Designing a minibinder against a bacterial IS116/IS110/IS902 transposase

Target, a bacterial transposase IS116/IS110/IS902 C-terminal domain-containing protein: MSKSITQDMKYSQSLMKNAEKNCVSRASRKYNKSRSYIYFWKARWDGSVESLANYALDHWIDLKRYAPEPETRKMLKTYHRQYGQYLKLKVSLKTNLITLLDEVFPGANTLFTSAPRKSDGHEKWVDFAVKFWHRECVCGGSEAAFAKRYQKWCQKHGYRFSEQKALQIYEIASSHPNTLPKAEDTKRLITYAVNQLTSITETLSSIQNEMLSLASVLPKFPVVMGMFGMGETLGPQLMAEIGNIERFERKQSLVAFAGVDAPAYQSGTFESQKRHISKRGSPRLPKTFFQVMNTILQHAPADDPVYQFLDRKRAEGKHYYVYMTAGANKFLRIYYGTVKAYLRQLDC

Starting minibinder: GDDDDDDDDENRRKKKLLIALFFIFSILFAIFFELAKDRPEARKEQRKMYRKMRKLLRKAFKNGPPEEVLKELIELIKELVRLIKKAEKEKKR

Predicted complex (target, then binder):
Amino acid sequence: MSKSITQDMKYSQSLMKNAEKNCVSRASRKYNKSRSYIYFWKARWDGSVESLANYALDHWIDLKRYAPEPETRKMLKTYHRQYGQYLKLKVSLKTNLITLLDEVFPGANTLFTSAPRKSDGHEKWVDFAVKFWHRECVCGGSEAAFAKRYQKWCQKHGYRFSEQKALQIYEIASSHPNTLPKAEDTKRLITYAVNQLTSITETLSSIQNEMLSLASVLPKFPVVMGMFGMGETLGPQLMAEIGNIERFERKQSLVAFAGVDAPAYQSGTFESQKRHISKRGSPRLPKTFFQVMNTILQHAPADDPVYQFLDRKRAEGKHYYVYMTAGANKFLRIYYGTVKAYLRQLDC
Amino acid sequence: GDDDDDDDDENRRKKKLLIALFFIFSILFAIFFELAKDRPEARKEQRKMYRKMRKLLRKAFKNGPPEEVLKELIELIKELVRLIKKAEKEKKR
């Protein structure tokens, strides 16, 4: 009995010494400090699931000691700030492309409602505008000729072909006159606009992927990502802006930080709260929460308490911003309690 | 001792192991991401693993059977390990 305890202590000490040595060496040679924790664990792991399970059983409380929390949090927040800057540029570039398309193919930006492609963020209407940048690319020939070219384009890009959709596109192209000619200079301008929008969209996708990587080594990552409405995109953004949960003494403090602590029952009151959020809290948190609430409402998880609350308030006839803000309030109170309970059990 | 006390202790142990394994999964997930981020097919596999992990987390939050969640999580970790080893071989070429 006493020898068993002593051997456990010696094993733990040896493991900690090796871990610290490998982490420092690897971080100093190859990687910046914000990611050194990832390579620390990779270096210690021999590829065996049993060794991970045994280590977890013996040393689970020590697992969080190797997270370089301040450096990881700083870089995660920096990536999120950069995401916001590039998103503003994307909005401007998208508006520019739409303005050009209004002169060569009115309605082109409304032809498709499909979500952006998850791999790179590309939008179908933008991909379409590369090939069919002018209405005469569509209706300059017969409907049957366009349908053939559209089918070929769908096959090339992996999009589902619909003959009914081809007819719709032909009708829109035929119905709205252009104000710029189908000419090489016009095509060049459209090409410039598409290339800029596509490039910034890919940059945003890359930033989101890097944020997911940084967030994944934070101790709270599993429990945050397990909450309904949290995906690869919104979860890391939320973790970036909230930061260390311990900075909030009470759940009311977190709710106030996010600017969702007062019920919005008057339009003037709501407008005042909106401006207050911009001056004192994170300017990005309210937008993120509206996206989370929309995700919850769209999926309608019957046994989720935030969904049940949102659905009840909506059924009571509450105004959209009222029930969305109240839903965000409830979500944050659950977030606070859930994260703190999880971290407390991890420390034991 | 009392059967209620023994059951509570065993459930507490299982919950601690579950929490530790979810954390280990997160570390392995980050390792795989760094190996796979330039390869779209590997990134698709990573997203599948992530969705399965989220499903297990939600089951655990609803007080699902801890033994079932543990078994499923261990299998998920084994699959993630296979993906990491595959990605390491492809990187070395």

All structures and binding outcomes here are computed predictions, not laboratory measurements.

1. Q: Should I prioritize Ser26Gly + Arg43Lys? A: No particular reason; predicted binding is about unchanged, so the start remains the running best. In binder helix 1, Gly26 trades serine's contact with target Phe221 for a backbone hydrogen bond to target Ser216. In helix 2, either side chain at position 43 only grazes target Asn209.

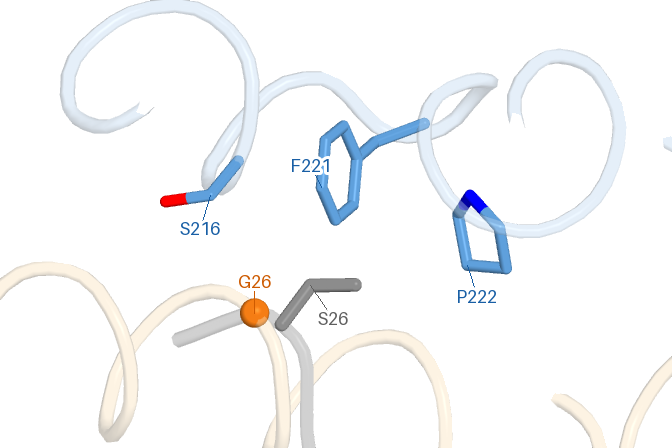
Ser26Gly near target Ser216, Phe221 and Pro222, with the old side chain gray, the new orange and target residues blue. Here and below, any dashes link polar atoms that lie close in one sampled model; only those that persist from model to model count as bonds in the text.

2. Q: Is Phe22Arg + Arg43Trp + Val81Ala + Lys85Leu a gain or a loss? A: A large predicted loss. Before, binder Phe22 rests on target Pro222, while helix 3's Val81 and Lys85 meet target Trp45, Gly47 and Val49. Removing nonpolar packing may hurt, but the variant cannot be placed reliably, leaving the cause open.

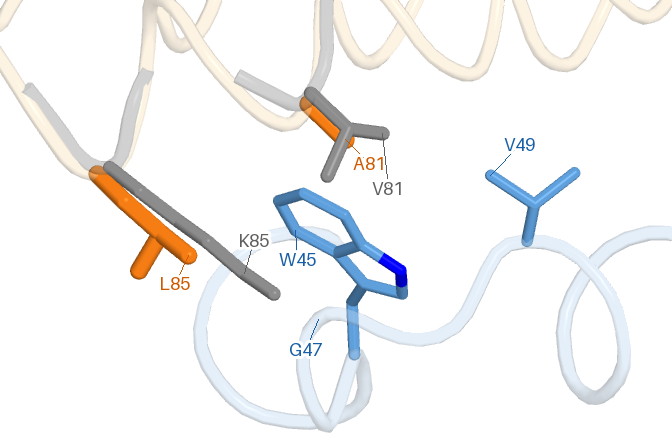
Lys85Leu + Val81Ala, laid onto the earlier pose, near target Trp45, Gly47 and Val49.

3. Q: Does Ser26Gln + Lys59Arg compromise recognition of the target? A: No, predicted recognition improves, and this becomes the running best. The binder shifts, and its Gln26 hydrogen-bonds to the backbone of target Ser216 and Leu218 while lying against Phe221 and Pro222. Binder position 59 makes no lasting contact either way, so glutamine's longer polar reach is the likelier, though unisolated, explanation.

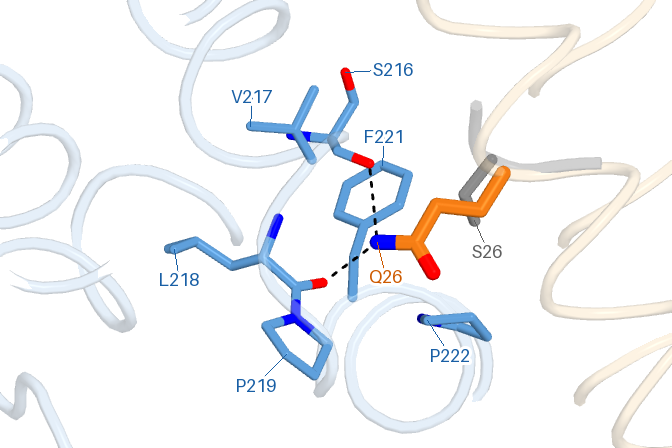
Ser26Gln beside target Ser216, Leu218, Phe221 and Pro222.

4. Q: Should I prioritize Ile19Ser + Arg47His? A: No, predicted binding falls sharply. In binder helix 1, Ile19 touches target Trp60, Tyr342, Gln345 and Leu346; serine keeps only Gln345. In helix 2, position 47 moves from target Lys118 to a hydrogen bond with Glu232, and binder Tyr50 loses its bonds to the target backbone. Either change could be responsible.

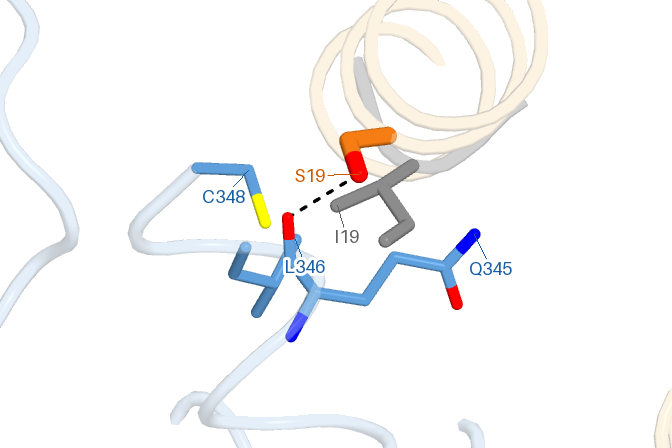
Ile19Ser near target Gln345 and Leu346, with the old binder laid onto the new pose.

5. Q: Is Phe23His + Gln26His a gain or a loss? A: A large loss is predicted. In the running best, binder Phe23 touches target Leu63, and binder Gln26 bonds to the target backbone. A rigid histidine ring may not reproduce those bonds, but there is no dependable pose to check.

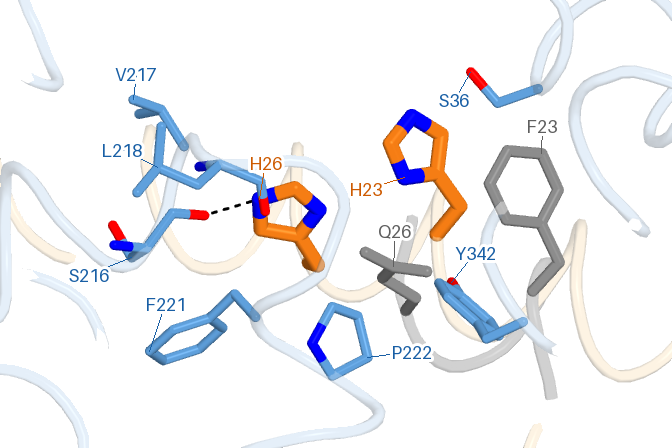
Gln26His + Phe23His with target Ser216, Leu218, Phe221 and Tyr342.

6. Q: Does Lys15Arg + Gln26Val compromise recognition? A: Yes, modelled recognition suffers badly, and the binder's placement becomes uncertain. Binder Lys15 has no stable contact to lose, so suspicion falls on Val26, whose short, branched side chain cannot form hydrogen bonds.

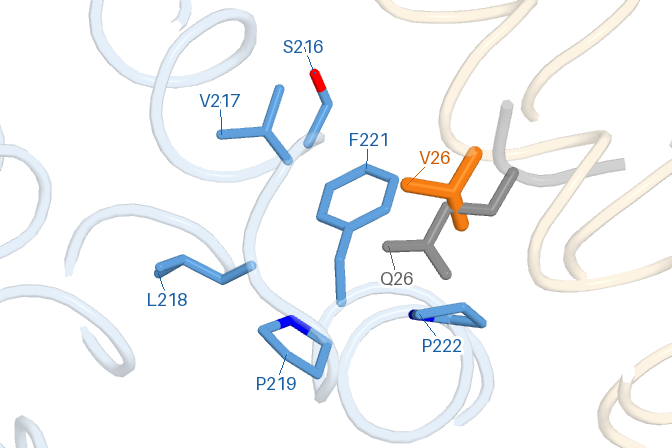
Gln26Val beside target Ser216, Leu218 and Pro222.

7. Q: Should I prioritize Phe33Met + Arg58Phe? A: No, expected binding drops steeply. Beforehand, binder Phe33 covers target Asn209, Leu212 and Ser213, and binder Arg58 leans on target Phe228. No trustworthy pose emerges, so contacts cannot say which change matters.

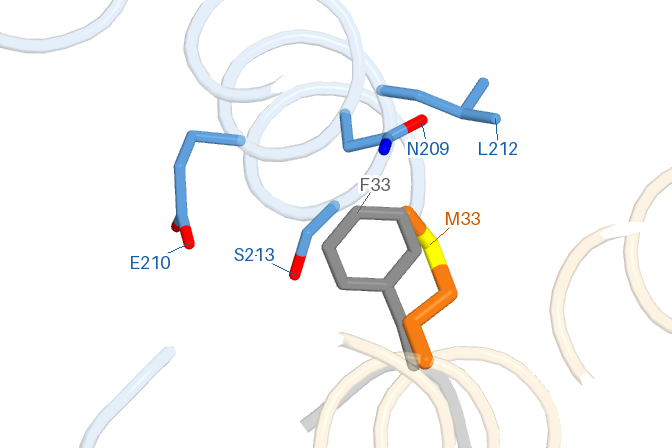
Phe33Met near target Asn209, Leu212 and Ser213.

8. Q: Is Ala20Lys + Arg54Lys + Leu57Met + Phe61Met a gain or a loss? A: A predicted gain, and all four changes join the running best. In binder helix 2, Met57 keeps target Pro222 and exchanges Met225 for Val223, Gly226 and Tyr342, while binder Met61 moves from the target's Val223 and Tyr342 to Gly226. Binder Lys54 retains target Met225 and bonds to the Met230 backbone; binder position 20 leaves target Trp60. Flexible methionines may fit this largely nonpolar patch better, though no change is tested alone.

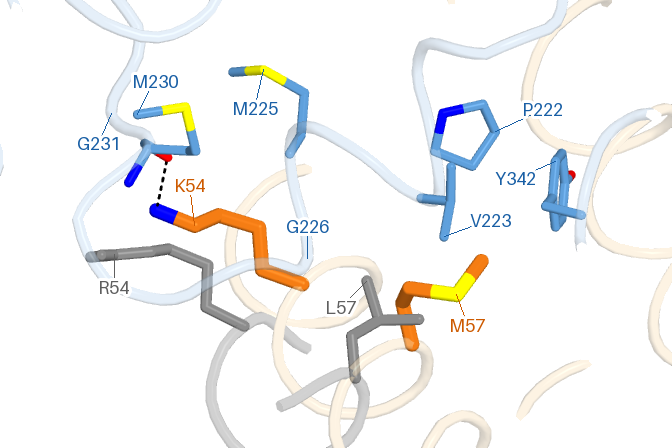
Leu57Met + Arg54Lys against target Pro222, Val223, Met225, Met230 and Tyr342.

9. Q: Does Gln26Leu + Arg43Trp compromise recognition? A: Yes, severely, according to the prediction. Binder Leu26 still touches target Phe221 and Pro222 but forfeits the hydrogen bonds. Binder Trp43 lies on target Asn209, Glu210 and Ser213, giving up arginine's bond to Asn209 and salt bridge with Glu232. Packing seems a poor substitute for these polar links.

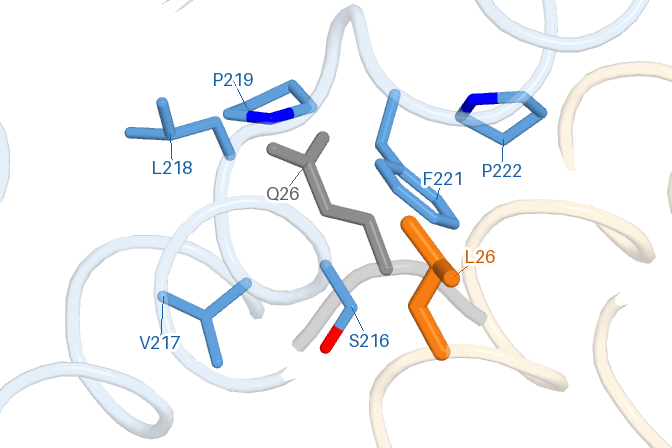
Gln26Leu beside target Ser216, Leu218, Phe221 and Pro222.

10. Q: Should I prioritize Lys16Arg + Ile19Ala + Phe33Leu + Arg43Lys? A: No particular reason; computed binding is similar, and the running best stands. Binder Ala19 keeps target Tyr342, Gln345 and Leu346, and binder Leu33 keeps target Leu212 and Ser213, suggesting that smaller nonpolar residues can serve. Binder Lys43 lacks the salt bridge to target Glu232, while binder Arg16 newly reaches target Cys348, so effects may also cancel.

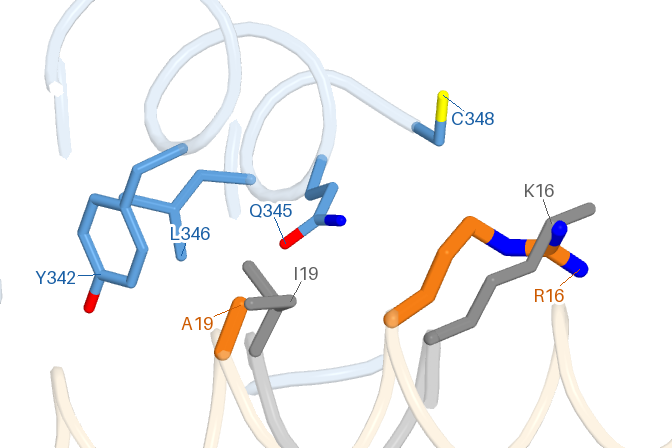
Ile19Ala + Lys16Arg near target Tyr342, Gln345, Leu346 and Cys348.

11. Q: Is Ile31Gln + Glu34Trp + Leu35Met + Ile77Tyr a gain or a loss? A: A heavy predicted loss. Binder Trp34 replaces a hydrogen bond to target Ser213 with simple packing, and Tyr77 in helix 3 meets target Leu52. Binder positions 31 and 35 have no persistent contact before or after. The lost bond or added bulk may unsettle the fit.

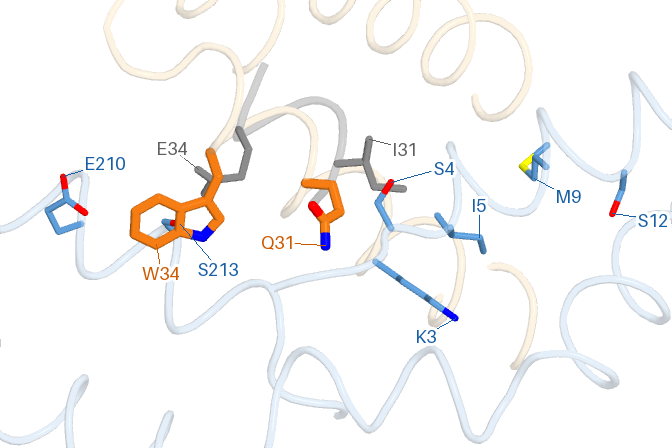
Glu34Trp + Ile31Gln with target Ile5, Met9, Glu210 and Ser213.

12. Q: Does Leu21Phe + Ile27Met compromise recognition? A: No, predicted recognition is essentially unaffected, and neither change is kept. In binder helix 1, position 21 goes from brushing target Ala53 to touching Leu15 and Met16, while position 27 stays on target Leu63. Both sites appear to tolerate these nonpolar swaps.

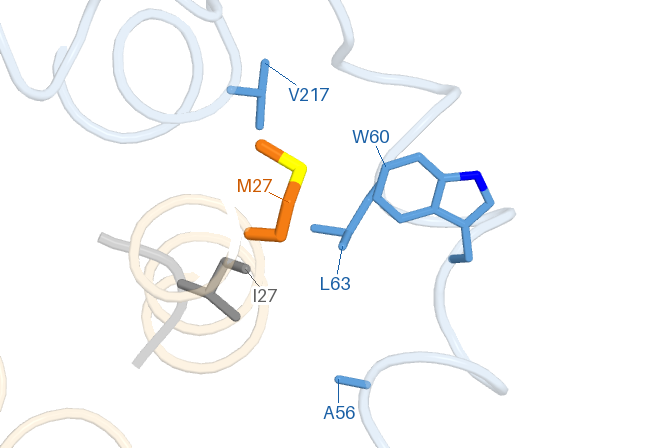
Ile27Met near target Ala56, Trp60 and Leu63.

13. Q: Should I prioritize Ile24Glu + Lys37Tyr? A: No, modelled binding falls. Binder Ile24 sits against target Ala53, Ala56 and Leu57, whereas glutamate only skims Leu52 and Ala56, plausibly because charge suits this greasy surface poorly. In the binder's loop, Tyr37 also replaces a salt bridge to target Glu210 with a hydrogen bond and packing.

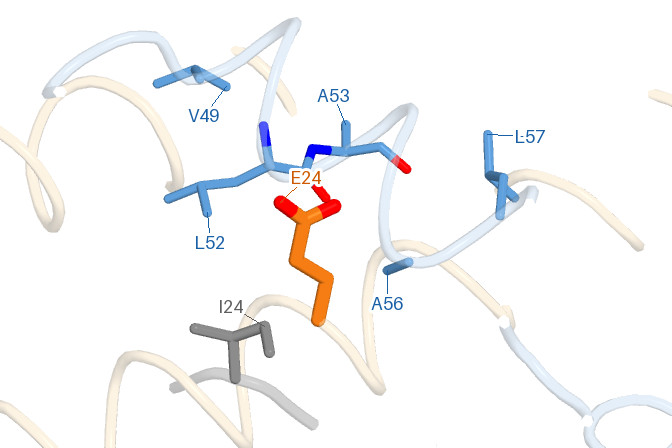
Ile24Glu near target Leu52, Ala53, Ala56 and Leu57.

14. Q: Is Phe23His + Tyr50Leu a gain or a loss? A: A predicted gain, and both changes enter the running best. Binder Leu50 drops tyrosine's bond to the target Met230 backbone but keeps Met225 and Glu232 and adds Phe221, perhaps a snugger nonpolar fit. Binder His23 leaves target Trp60 and retains Leu346. Its acceptance here points toward Gln26His as the trouble in variant 5, although the surrounding sequence differs.

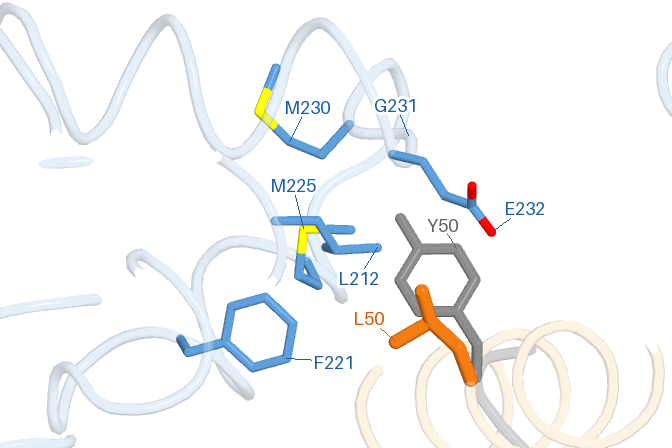
Tyr50Leu among target Phe221, Met225, Met230 and Glu232.

15. Q: Does Gln26Arg + Val81Ile compromise recognition? A: No, expected recognition is about the same, so the running best stays. Binder Arg26 bonds to the backbone of target Ser216 and Val217, rather than Ser216 and Leu218, and packs more widely. Being long and polar, it apparently can do glutamine's job. Binder position 81 moves from target Leu52 to Tyr55.

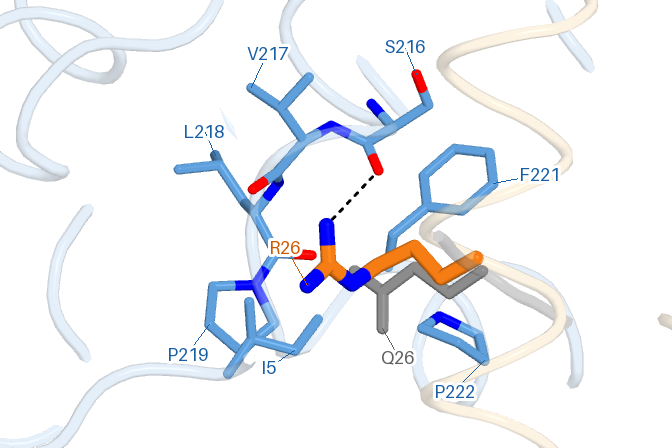
Gln26Arg beside target Ser216, Val217, Leu218 and Phe221.

The overall best is variant 14, carrying Ala20Lys + Phe23His + Ser26Gln + Tyr50Leu + Arg54Lys + Leu57Met + Lys59Arg + Phe61Met. It is predicted to bind far better than the start, with a confidently modelled interface.

Final sequence: GDDDDDDDDENRRKKKLLIKLFHIFQILFAIFFELAKDRPEARKEQRKMLRKMKKLMRRAMKNGPPEEVLKELIELIKELVRLIKKAEKEKKR

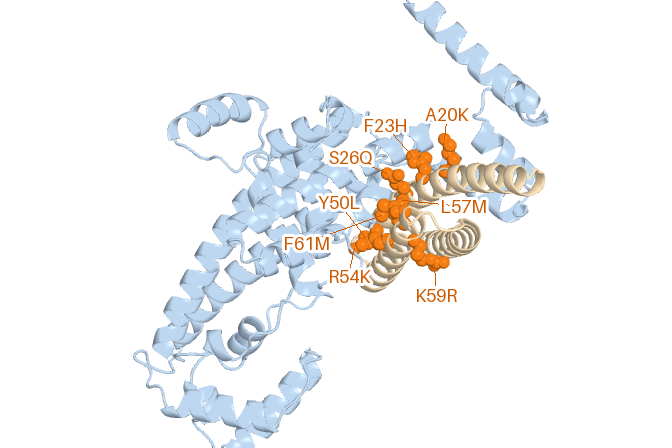
The final complex, with the target pale blue, the binder pale orange and side chains that differ from the start as orange spheres.

The predictions favor a long hydrogen-bond donor, glutamine or arginine, at binder position 26, reaching the target backbone from Ser216 to Leu218. They favor nonpolar side chains at binder positions 22, 50, 57 and 61 against the target stretch from Phe221 to Gly226, with binder Lys54 bonding alongside. Nonpolar residues also suit binder position 19 by target Tyr342 and Leu346, position 24 by target Ala53 and Ala56, and position 33 (phenylalanine or leucine) by target Leu212. Positive charges at binder positions 37, 43 and 47 complement target Glu210 and Glu232.

In the binder, the predictions disfavor valine, leucine or histidine at 26, serine at 19, glutamate at 24, tryptophan at 34 or 43, and the pair Phe33Met + Arg58Phe. Because every variant combines changes, each single-position preference remains an inference.